# Shaping a minibinder for a HEPN domain

The target is a HEPN domain-containing protein from Sulfolobaceae: MQKGFYNLVLFNIEQSIQLNLKYLIFLLTGDFPKTHKISDLFKFIKTLNDPCHLYNFYENNKDFLTIIEFSYISSRYLPQTFSEEDAKKALKLGEEFDIVIEKCMKIMQKS

The starting binder has 75 residues: SEEEEEEEEEEEEEEDEEELEELREELLEIAYVDDMLEKNPDNYSAKVLKKLIKKFDKLAKRLRKFYEKMEKRRQ

In silico complex, binder last:
Amino acid sequence: MQKGFYNLVLFNIEQSIQLNLKYLIFLLTGDFPKTHKISDLFKFIKTLNDPCHLYNFYENNKDFLTIIEFSYISSRYLPQTFSEEDAKKALKLGEEFDIVIEKCMKIMQKS
Amino acid sequence: SEEEEEEEEEEEEEEDEEELEELREELLEIAYVDDMLEKNPDNYSAKVLKKLIKKFDKLAKRLRKFYEKMEKRRQ
Repeated sequence: MQKGFYNLVLFNIEQSIQLNLKYLIFLLTGDFPKTHKISDLFKFIKTLNDPCHLYNFYENNKDFLTIIEFSYISSRYLPQTFSEEDAKKALKLGEEFDIVIEKCMKIMQKS
Repeated sequence: SEEEEEEEEEEEEEEDEEELEELREELLEIAYVDDMLEKNPDNYSAKVLKKLIKKFDKLAKRLRKFYEKMEKRRQ
């Protein structure tokens, strides 16, 4: 399996998280955020009375989310070697995030 | 027979290679979409963003299923 594939997996998961956070911020504020850094997006959500405890998810996964945030930059500009293990962790984290963000979206859509 | 088993293995490898190529093409499309969003931030409408989220989420699930399939074959 090509090592570049694992980098694209991390990139996909980063983008999924980033776009979901941007959409949630739009639902909460009516505006789209000016940053694409997921760390900044999570911190901004904390200031908005975080209805789904997304900041807890961020704190519990901070170290790996930092790696994922880095993959956004790296996958576009530099050949990077992420392992299959990194890709598996990213996919698992994305699944966990999907559960939390889906709950958030349902809450916002019902009101 | 050994010939039938080898043919089945070759077909599975070819199918896996085709799925990987499809996943690669989808991932490259994501990179293109990301470039468009960065260059044209005013194109962030709620409708467009919601569609992109669904696309990325579906691709993440396909990647997960692909890894699960490969792990089963390694056992």

The site is mostly helical. Binder helix 1 lies against target F5, L8 and N12, while helix 2 reaches target Y72 and R76. Binder helix 3 runs from target Y23 and F26, past L19 and F5, to E84 and K88.

Every structure and every statement about binding here comes from computational prediction, not measurement. Each round makes one or more swaps in the parent, the best binder so far, and is judged against it.

## The C-terminal part of helix 3

Problem: In round 1, what does F66->L do?

Solution: Predicted affinity is essentially unchanged, and the parent stays. Binder F66 only grazes target M1, and leucine makes no consistent contact, so the ring seems to contribute little here. Elsewhere, binder Y44 loses its hydrogen bond to target K22.

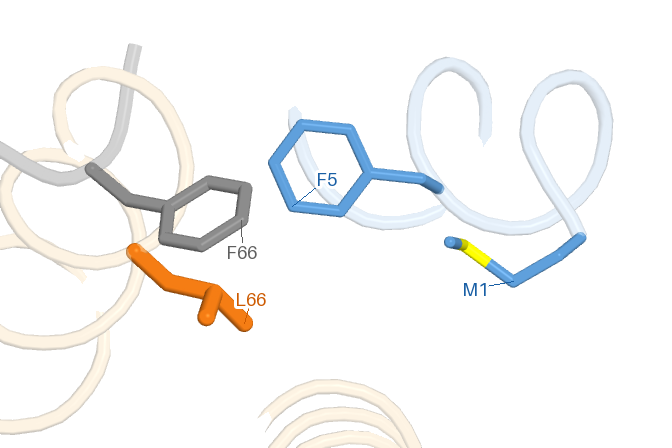
F66->L beside target M1 and F5, with the old side chain gray, the new one orange and target residues blue. The close-ups each come from a single predicted structure, whose polar contacts are dashed; the text counts only contacts that most of the models share.

Problem: How does L59->I/E71->R fare in round 2?

Solution: The pair is expected to enhance affinity and becomes the parent. Either residue at binder position 59 just brushes target N12. Binder E71 forms a salt bridge with target K88 but sits near the like-charged E84, whereas arginine engages neither steadily. Binder L52 and M70 gain packing on target L19 and F5, respectively. Relief of repulsion may help, but neither swap is tested alone.

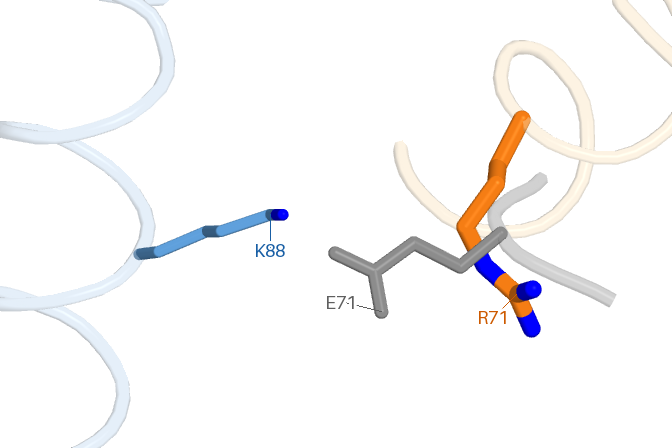
E71->R with target K88.

## Around target L19 and F32

Problem: Round 3 makes L52->Y in helix 3. What follows?

Solution: Predicted affinity increases greatly, and tyrosine is carried forward. It actually touches target L19 less than leucine does. The gains lie elsewhere: binder Y32 packs on target R76, binder V33 meets target L19, and binder D34 hydrogen-bonds to target Y72. The larger ring may act indirectly, helping to seat the start of helix 2.

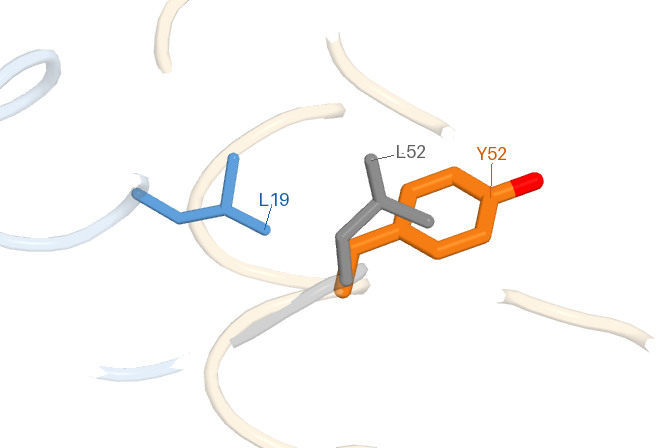
L52->Y with target L19.

Problem: What comes of E38->Y/S45->F in round 4?

Solution: This is expected to be a much weaker binder, so the parent stands. In the parent, E38 of helix 2 hydrogen-bonds to target H36, and binder loop residue S45 skims target F32. With both aromatics installed, no reliable binding arrangement emerges. Crowding is plausible, though the swaps cannot be separated here.

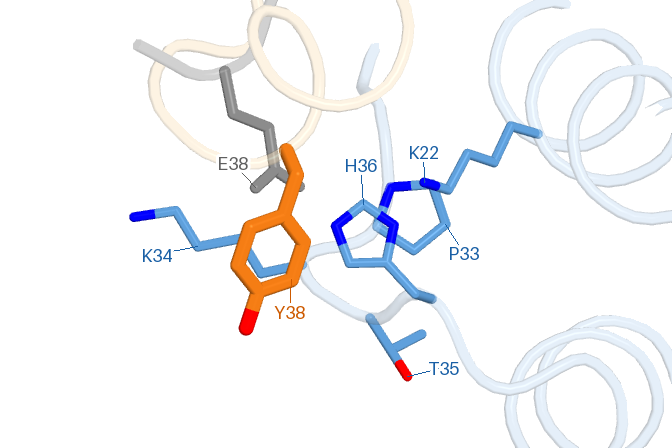
E38->Y with target K22, P33, K34, T35 and H36.

Problem: Round 5 tries L49->M in helix 3. How does it compare?

Solution: Predicted affinity decreases sharply, and leucine stays. Binder L49 nestles among target L19, K22, Y23 and F32. Methionine keeps all but K22, while binder A46 loses target F26. A branched side chain may fit this hollow better than a flexible, linear one.

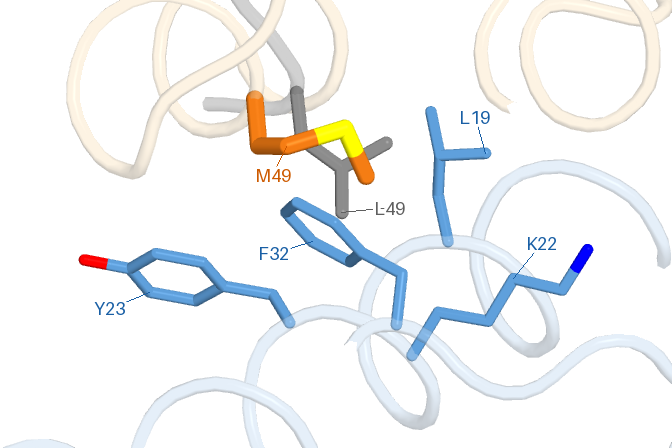
L49->M with target L19, K22, Y23 and F32.

Problem: What does S45->M do in round 6?

Solution: It is expected to reduce affinity severely and is dropped. Serine's light touch on target F32 gives way to a complex that cannot be modelled with confidence. Together with round 4, this suggests that the binder loop needs a small or polar residue here, despite its aromatic neighbour.

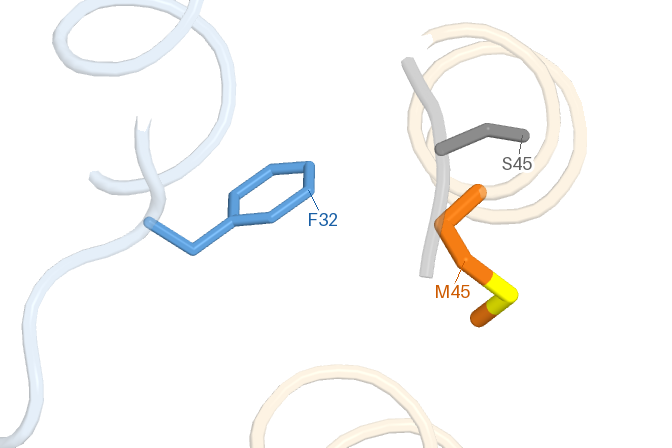
S45->M with target F32.

## Helix 1

Problem: In round 7, what is the effect of L27->R/I30->T?

Solution: The variant is expected to be a far weaker binder and is set aside. Binder L27 rests on target L8, F11 and N12. Arginine gives up N12 and hydrogen-bonds to target S75. Binder position 30 shifts its faint contact from target Q15 to F11, and binder A31 loses F11. New hydrogen bonds may not repay putting charge on a largely nonpolar patch, although threonine could also be responsible.

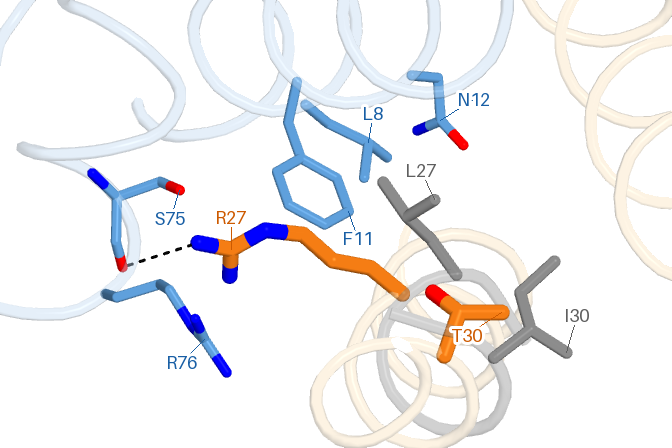
L27->R/I30->T with target L8, F11, N12, S75 and R76.

Problem: Where does E17->L/R24->Y lead in round 8?

Solution: Predicted affinity decreases, so the parent remains. Binder position 17 loses its marginal contact with target M1. Tyrosine keeps binder R24's packing on target L8 and adds F5. However, binder L27 leaves target F11, binder L63 leaves target N12, and binder R64 loses its salt bridge to target E95. Local gains seem to come at the expense of the wider fit.

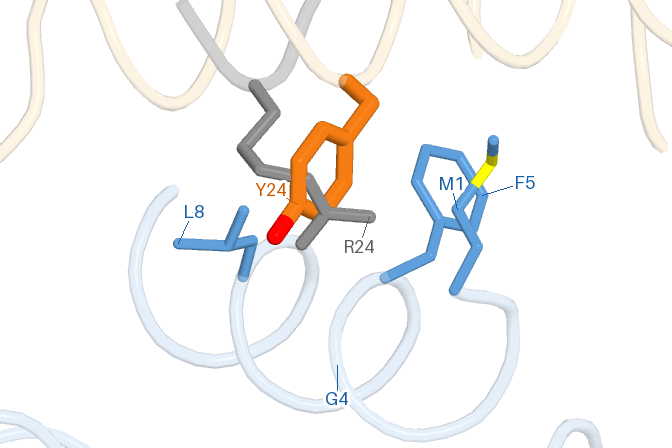
R24->Y with target M1, G4, F5 and L8.

Problem: Round 9 combines R24->L/Y52->N. What happens?

Solution: The pair is expected to reduce affinity greatly and is not kept. Binder position 24 still lies on target L8, and position 52 still grazes target L19. Yet the contacts that binder Y32, V33 and D34 gained in round 3 vanish. That fits a supporting role for tyrosine 52, without ruling out harm from the other swap.

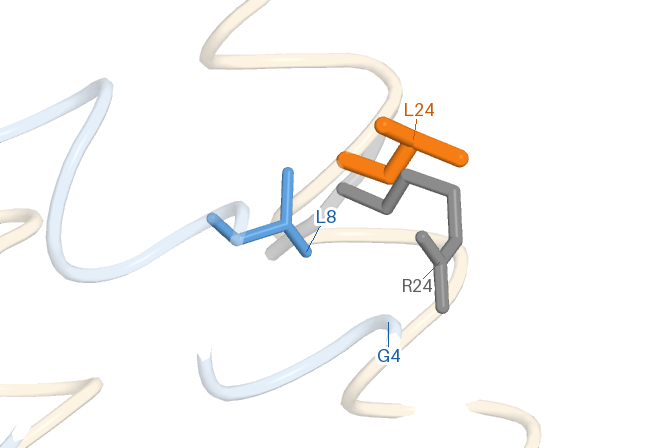
R24->L with target G4 and L8.

## Helix 3 and the loop after helix 1

Problem: What does round 10's Y67->P do?

Solution: Predicted affinity falls steeply, and tyrosine stays. Binder Y67 spans target F5, E84 and L91, whereas the proline variant has no trustworthy placement. Proline removes a broad packing surface and lacks the backbone NH that a helix uses for hydrogen bonding. Either could matter.

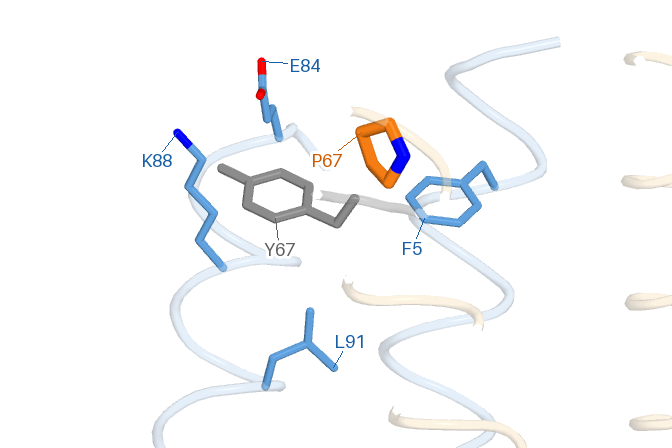
Y67->P with target F5, E84, K88 and L91.

Problem: How does K50->F fare in round 11?

Solution: It is expected to be a weaker binder, leaving the parent in place. Both lysine and phenylalanine lie against target Y23, and binder D35 even gains a salt bridge to target R76. The contacts do not explain the decline.

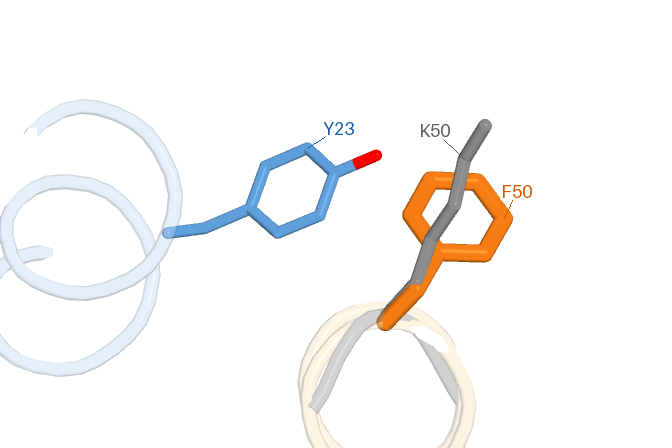
K50->F with target Y23.

Problem: What follows from L20->A/Y32->R in round 12?

Solution: Predicted affinity decreases greatly, and neither swap is retained. Binder position 20, in helix 1, trades target F5 for M1. Binder Y32 packs on target F11, Y72 and R76 and hydrogen-bonds to Q15 and S75, while arginine holds no lasting contact. Losing that ring, and bringing positive charge toward target R76, probably hurts, but the smaller alanine may contribute.

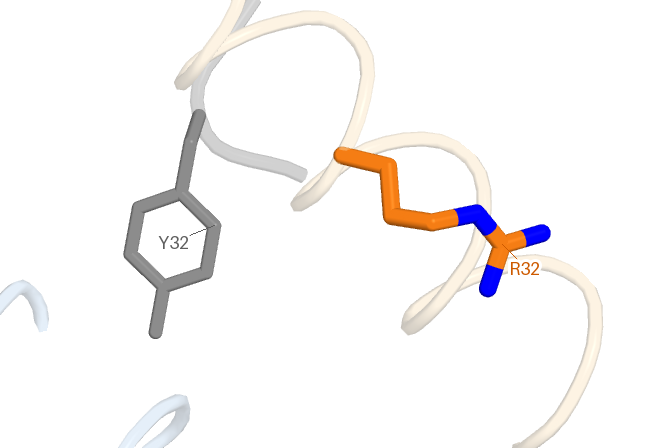
Y32->R, with the old binder laid onto the new pose and no target residue close enough to draw.

Problem: Round 13 makes I53->F/Y67->D. What is the result?

Solution: This is expected to be a much weaker binder and is discarded. Binder I53 sits on target L19, N20 and Y23, and binder Y67 on target F5, E84 and L91. The variant yields no dependable complex. Phenylalanine may crowd its site, or aspartate may sacrifice packing while repelling target E84.

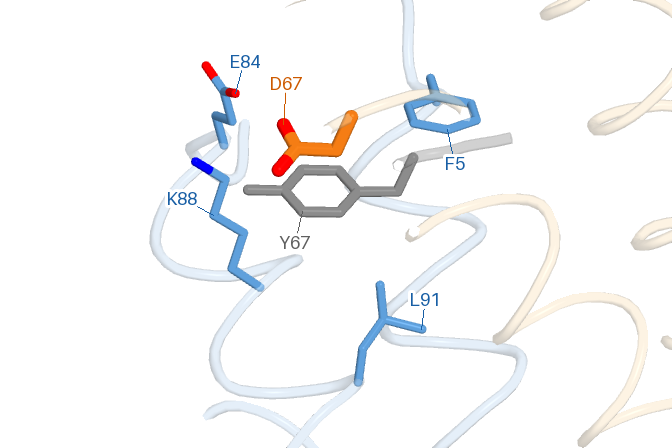
Y67->D with target F5, E84, K88 and L91.

Problem: Round 14 applies F66->L to the current parent. What does it do here?

Solution: Predicted affinity increases, and this variant becomes the parent. Both side chains now pack on target F5. Farther away, binder Y32 gains packing on target S75 and a hydrogen bond to the Y72 backbone, and binder D35 pairs with target R76. Leucine may let the binder settle differently. The same swap is neutral in round 1, so its value appears to depend on the surrounding sequence.

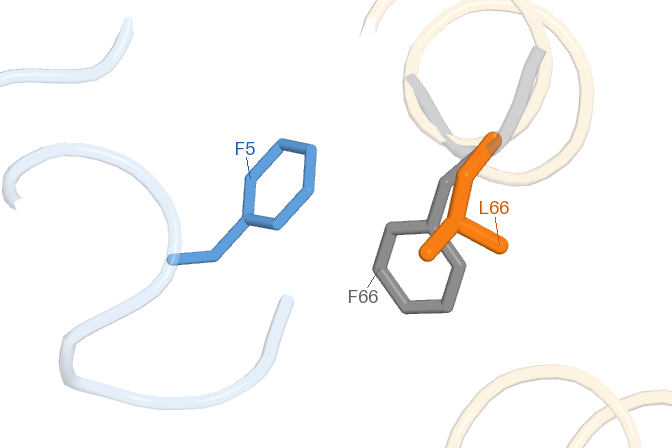
F66->L with target F5.

Problem: What does L49->M/R64->K bring in round 15?

Solution: It is expected to reduce affinity substantially, so the parent holds. Methionine keeps leucine's partners this time, including target K22. Lysine preserves the salt bridge to target E95 and adds packing on L91. Elsewhere, binder Y32 loses its recent gains, and binder E38 loses a salt bridge to target K22. Round 5 makes methionine the likelier cause and suggests that its fit matters more than which residues it touches.

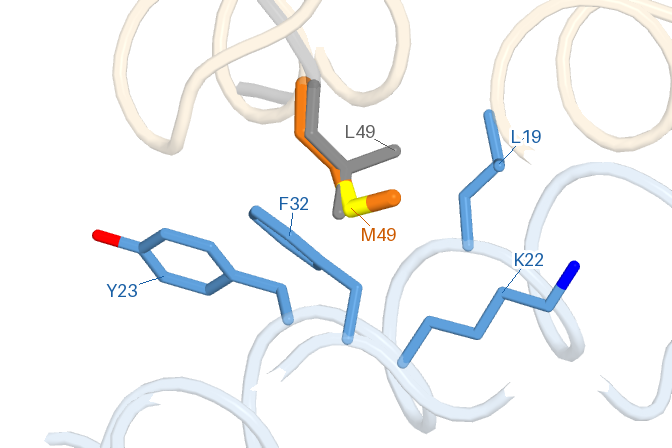
L49->M with target L19, K22, Y23 and F32.

Problem: In round 16, how does A31->K compare?

Solution: Predicted affinity drops sharply, and alanine stays. Binder loop residue A31 tucks against target F11, but with lysine the binder cannot be placed reliably. A long, charged side chain probably lacks room against this ring.

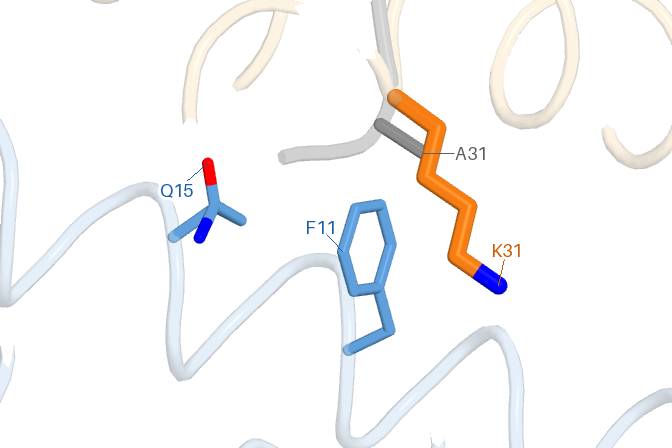
A31->K with target F11 and Q15.

## Helix 2 and the edges of the site

Problem: What is the effect of L28->M/A46->K in round 17?

Solution: The variant is expected to be a far weaker binder and is not adopted. Binder position 28, in helix 1, newly reaches target F11. Lysine keeps binder A46's contacts with target Y23 and F26 and adds target L27, while binder Y32 loses target S75. The contacts explain little, though charge against a nonpolar patch could be costly.

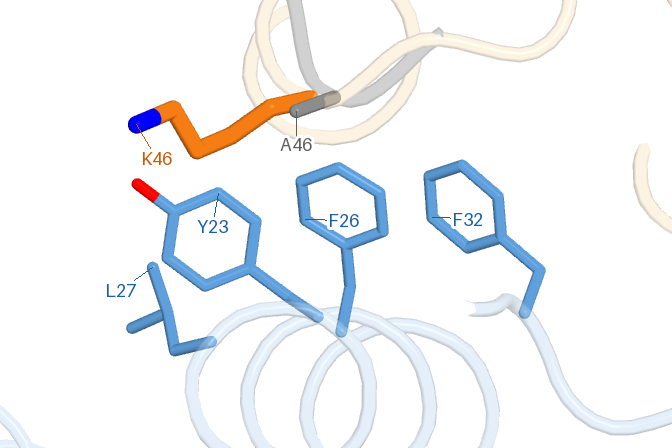
A46->K with target Y23, F26, L27 and F32.

Problem: Round 18 introduces D34->L/Y44->R. What happens?

Solution: Predicted affinity decreases markedly, and the parent is unchanged. Binder D34 hydrogen-bonds to target Q15 and Y72, which leucine's side chain cannot do, and leucine rests on target L19 instead. Arginine loses binder Y44's packing on target F32. Binder Y32 also loses its hold on target F11, Q15 and the Y72 backbone. Either swap could unsettle this region.

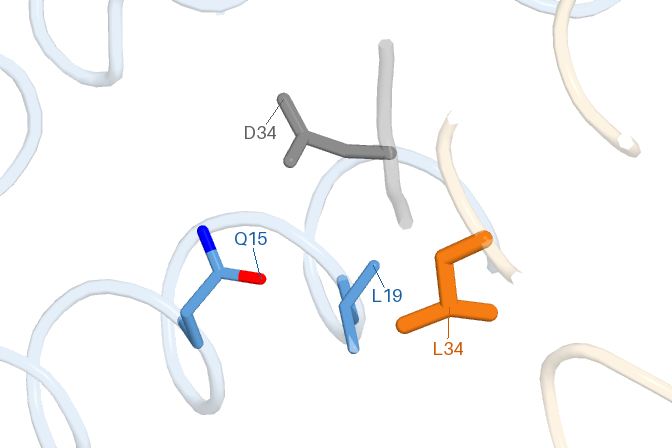
D34->L with target Q15 and L19, with the old binder laid onto the new pose.

Problem: What does M70->V do in round 19?

Solution: Predicted affinity is about the same, and the parent is retained. Both residues pack on target M1, suggesting that this edge of helix 3 tolerates a smaller nonpolar side chain.

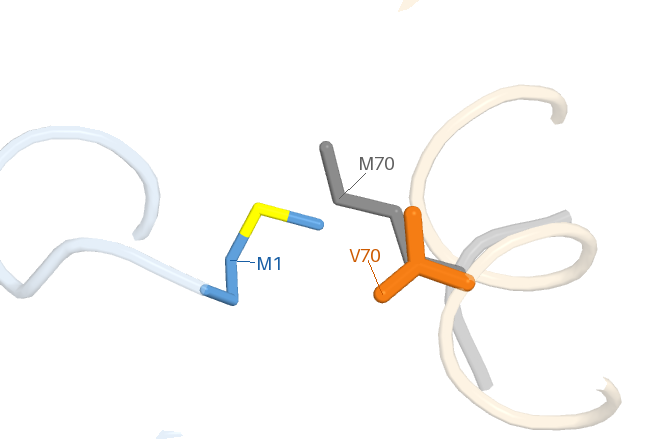
M70->V with target M1.

## What this target wants

The best design comes from round 14 and carries L52->Y/L59->I/F66->L/E71->R. It has a confidently modelled interface and is expected to be a much stronger binder than the start.

Its sequence is: SEEEEEEEEEEEEEEDEEELEELREELLEIAYVDDMLEKNPDNYSAKVLKKYIKKFDKIAKRLRKLYEKMRKRRQ

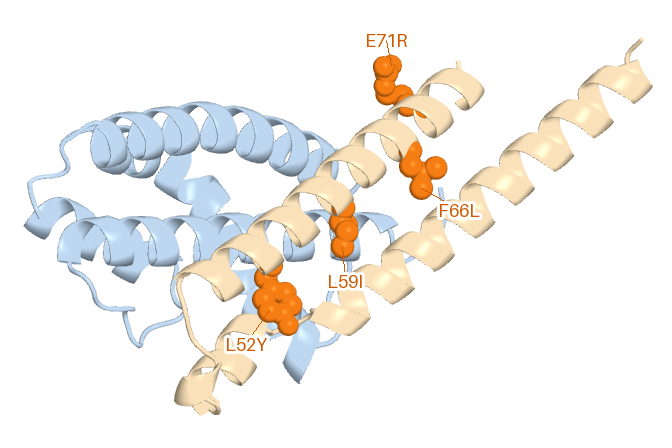
The whole final complex, with the target pale blue, the binder pale orange and side chains that differ from the start as orange spheres.

The predictions favor a largely nonpolar face along binder helix 3. L49, I53 and F56 surround target L19, while L63, L66 and Y67 cover target F5. Binder L27 and the small A31 meet target F11, with Y32 bridging toward target Y72 and R76. Tyrosine is favored at binder position 52, apparently as indirect support.

Polar partners complete the modelled interface. Binder D34 hydrogen-bonds to target Q15 and Y72, and binder D35, E38, R64 and R74 form salt bridges with target R76, K22, E95 and E84, respectively.

Single swaps argue against lysine at binder position 31, methionine at 45 or 49, phenylalanine at 50 and proline at 67. Paired swaps caution, less conclusively, against new charges at 27, 32, 46 and 67. Above all, the predictions favor preserving the fit around binder Y32 and D34 over simply adding contacts.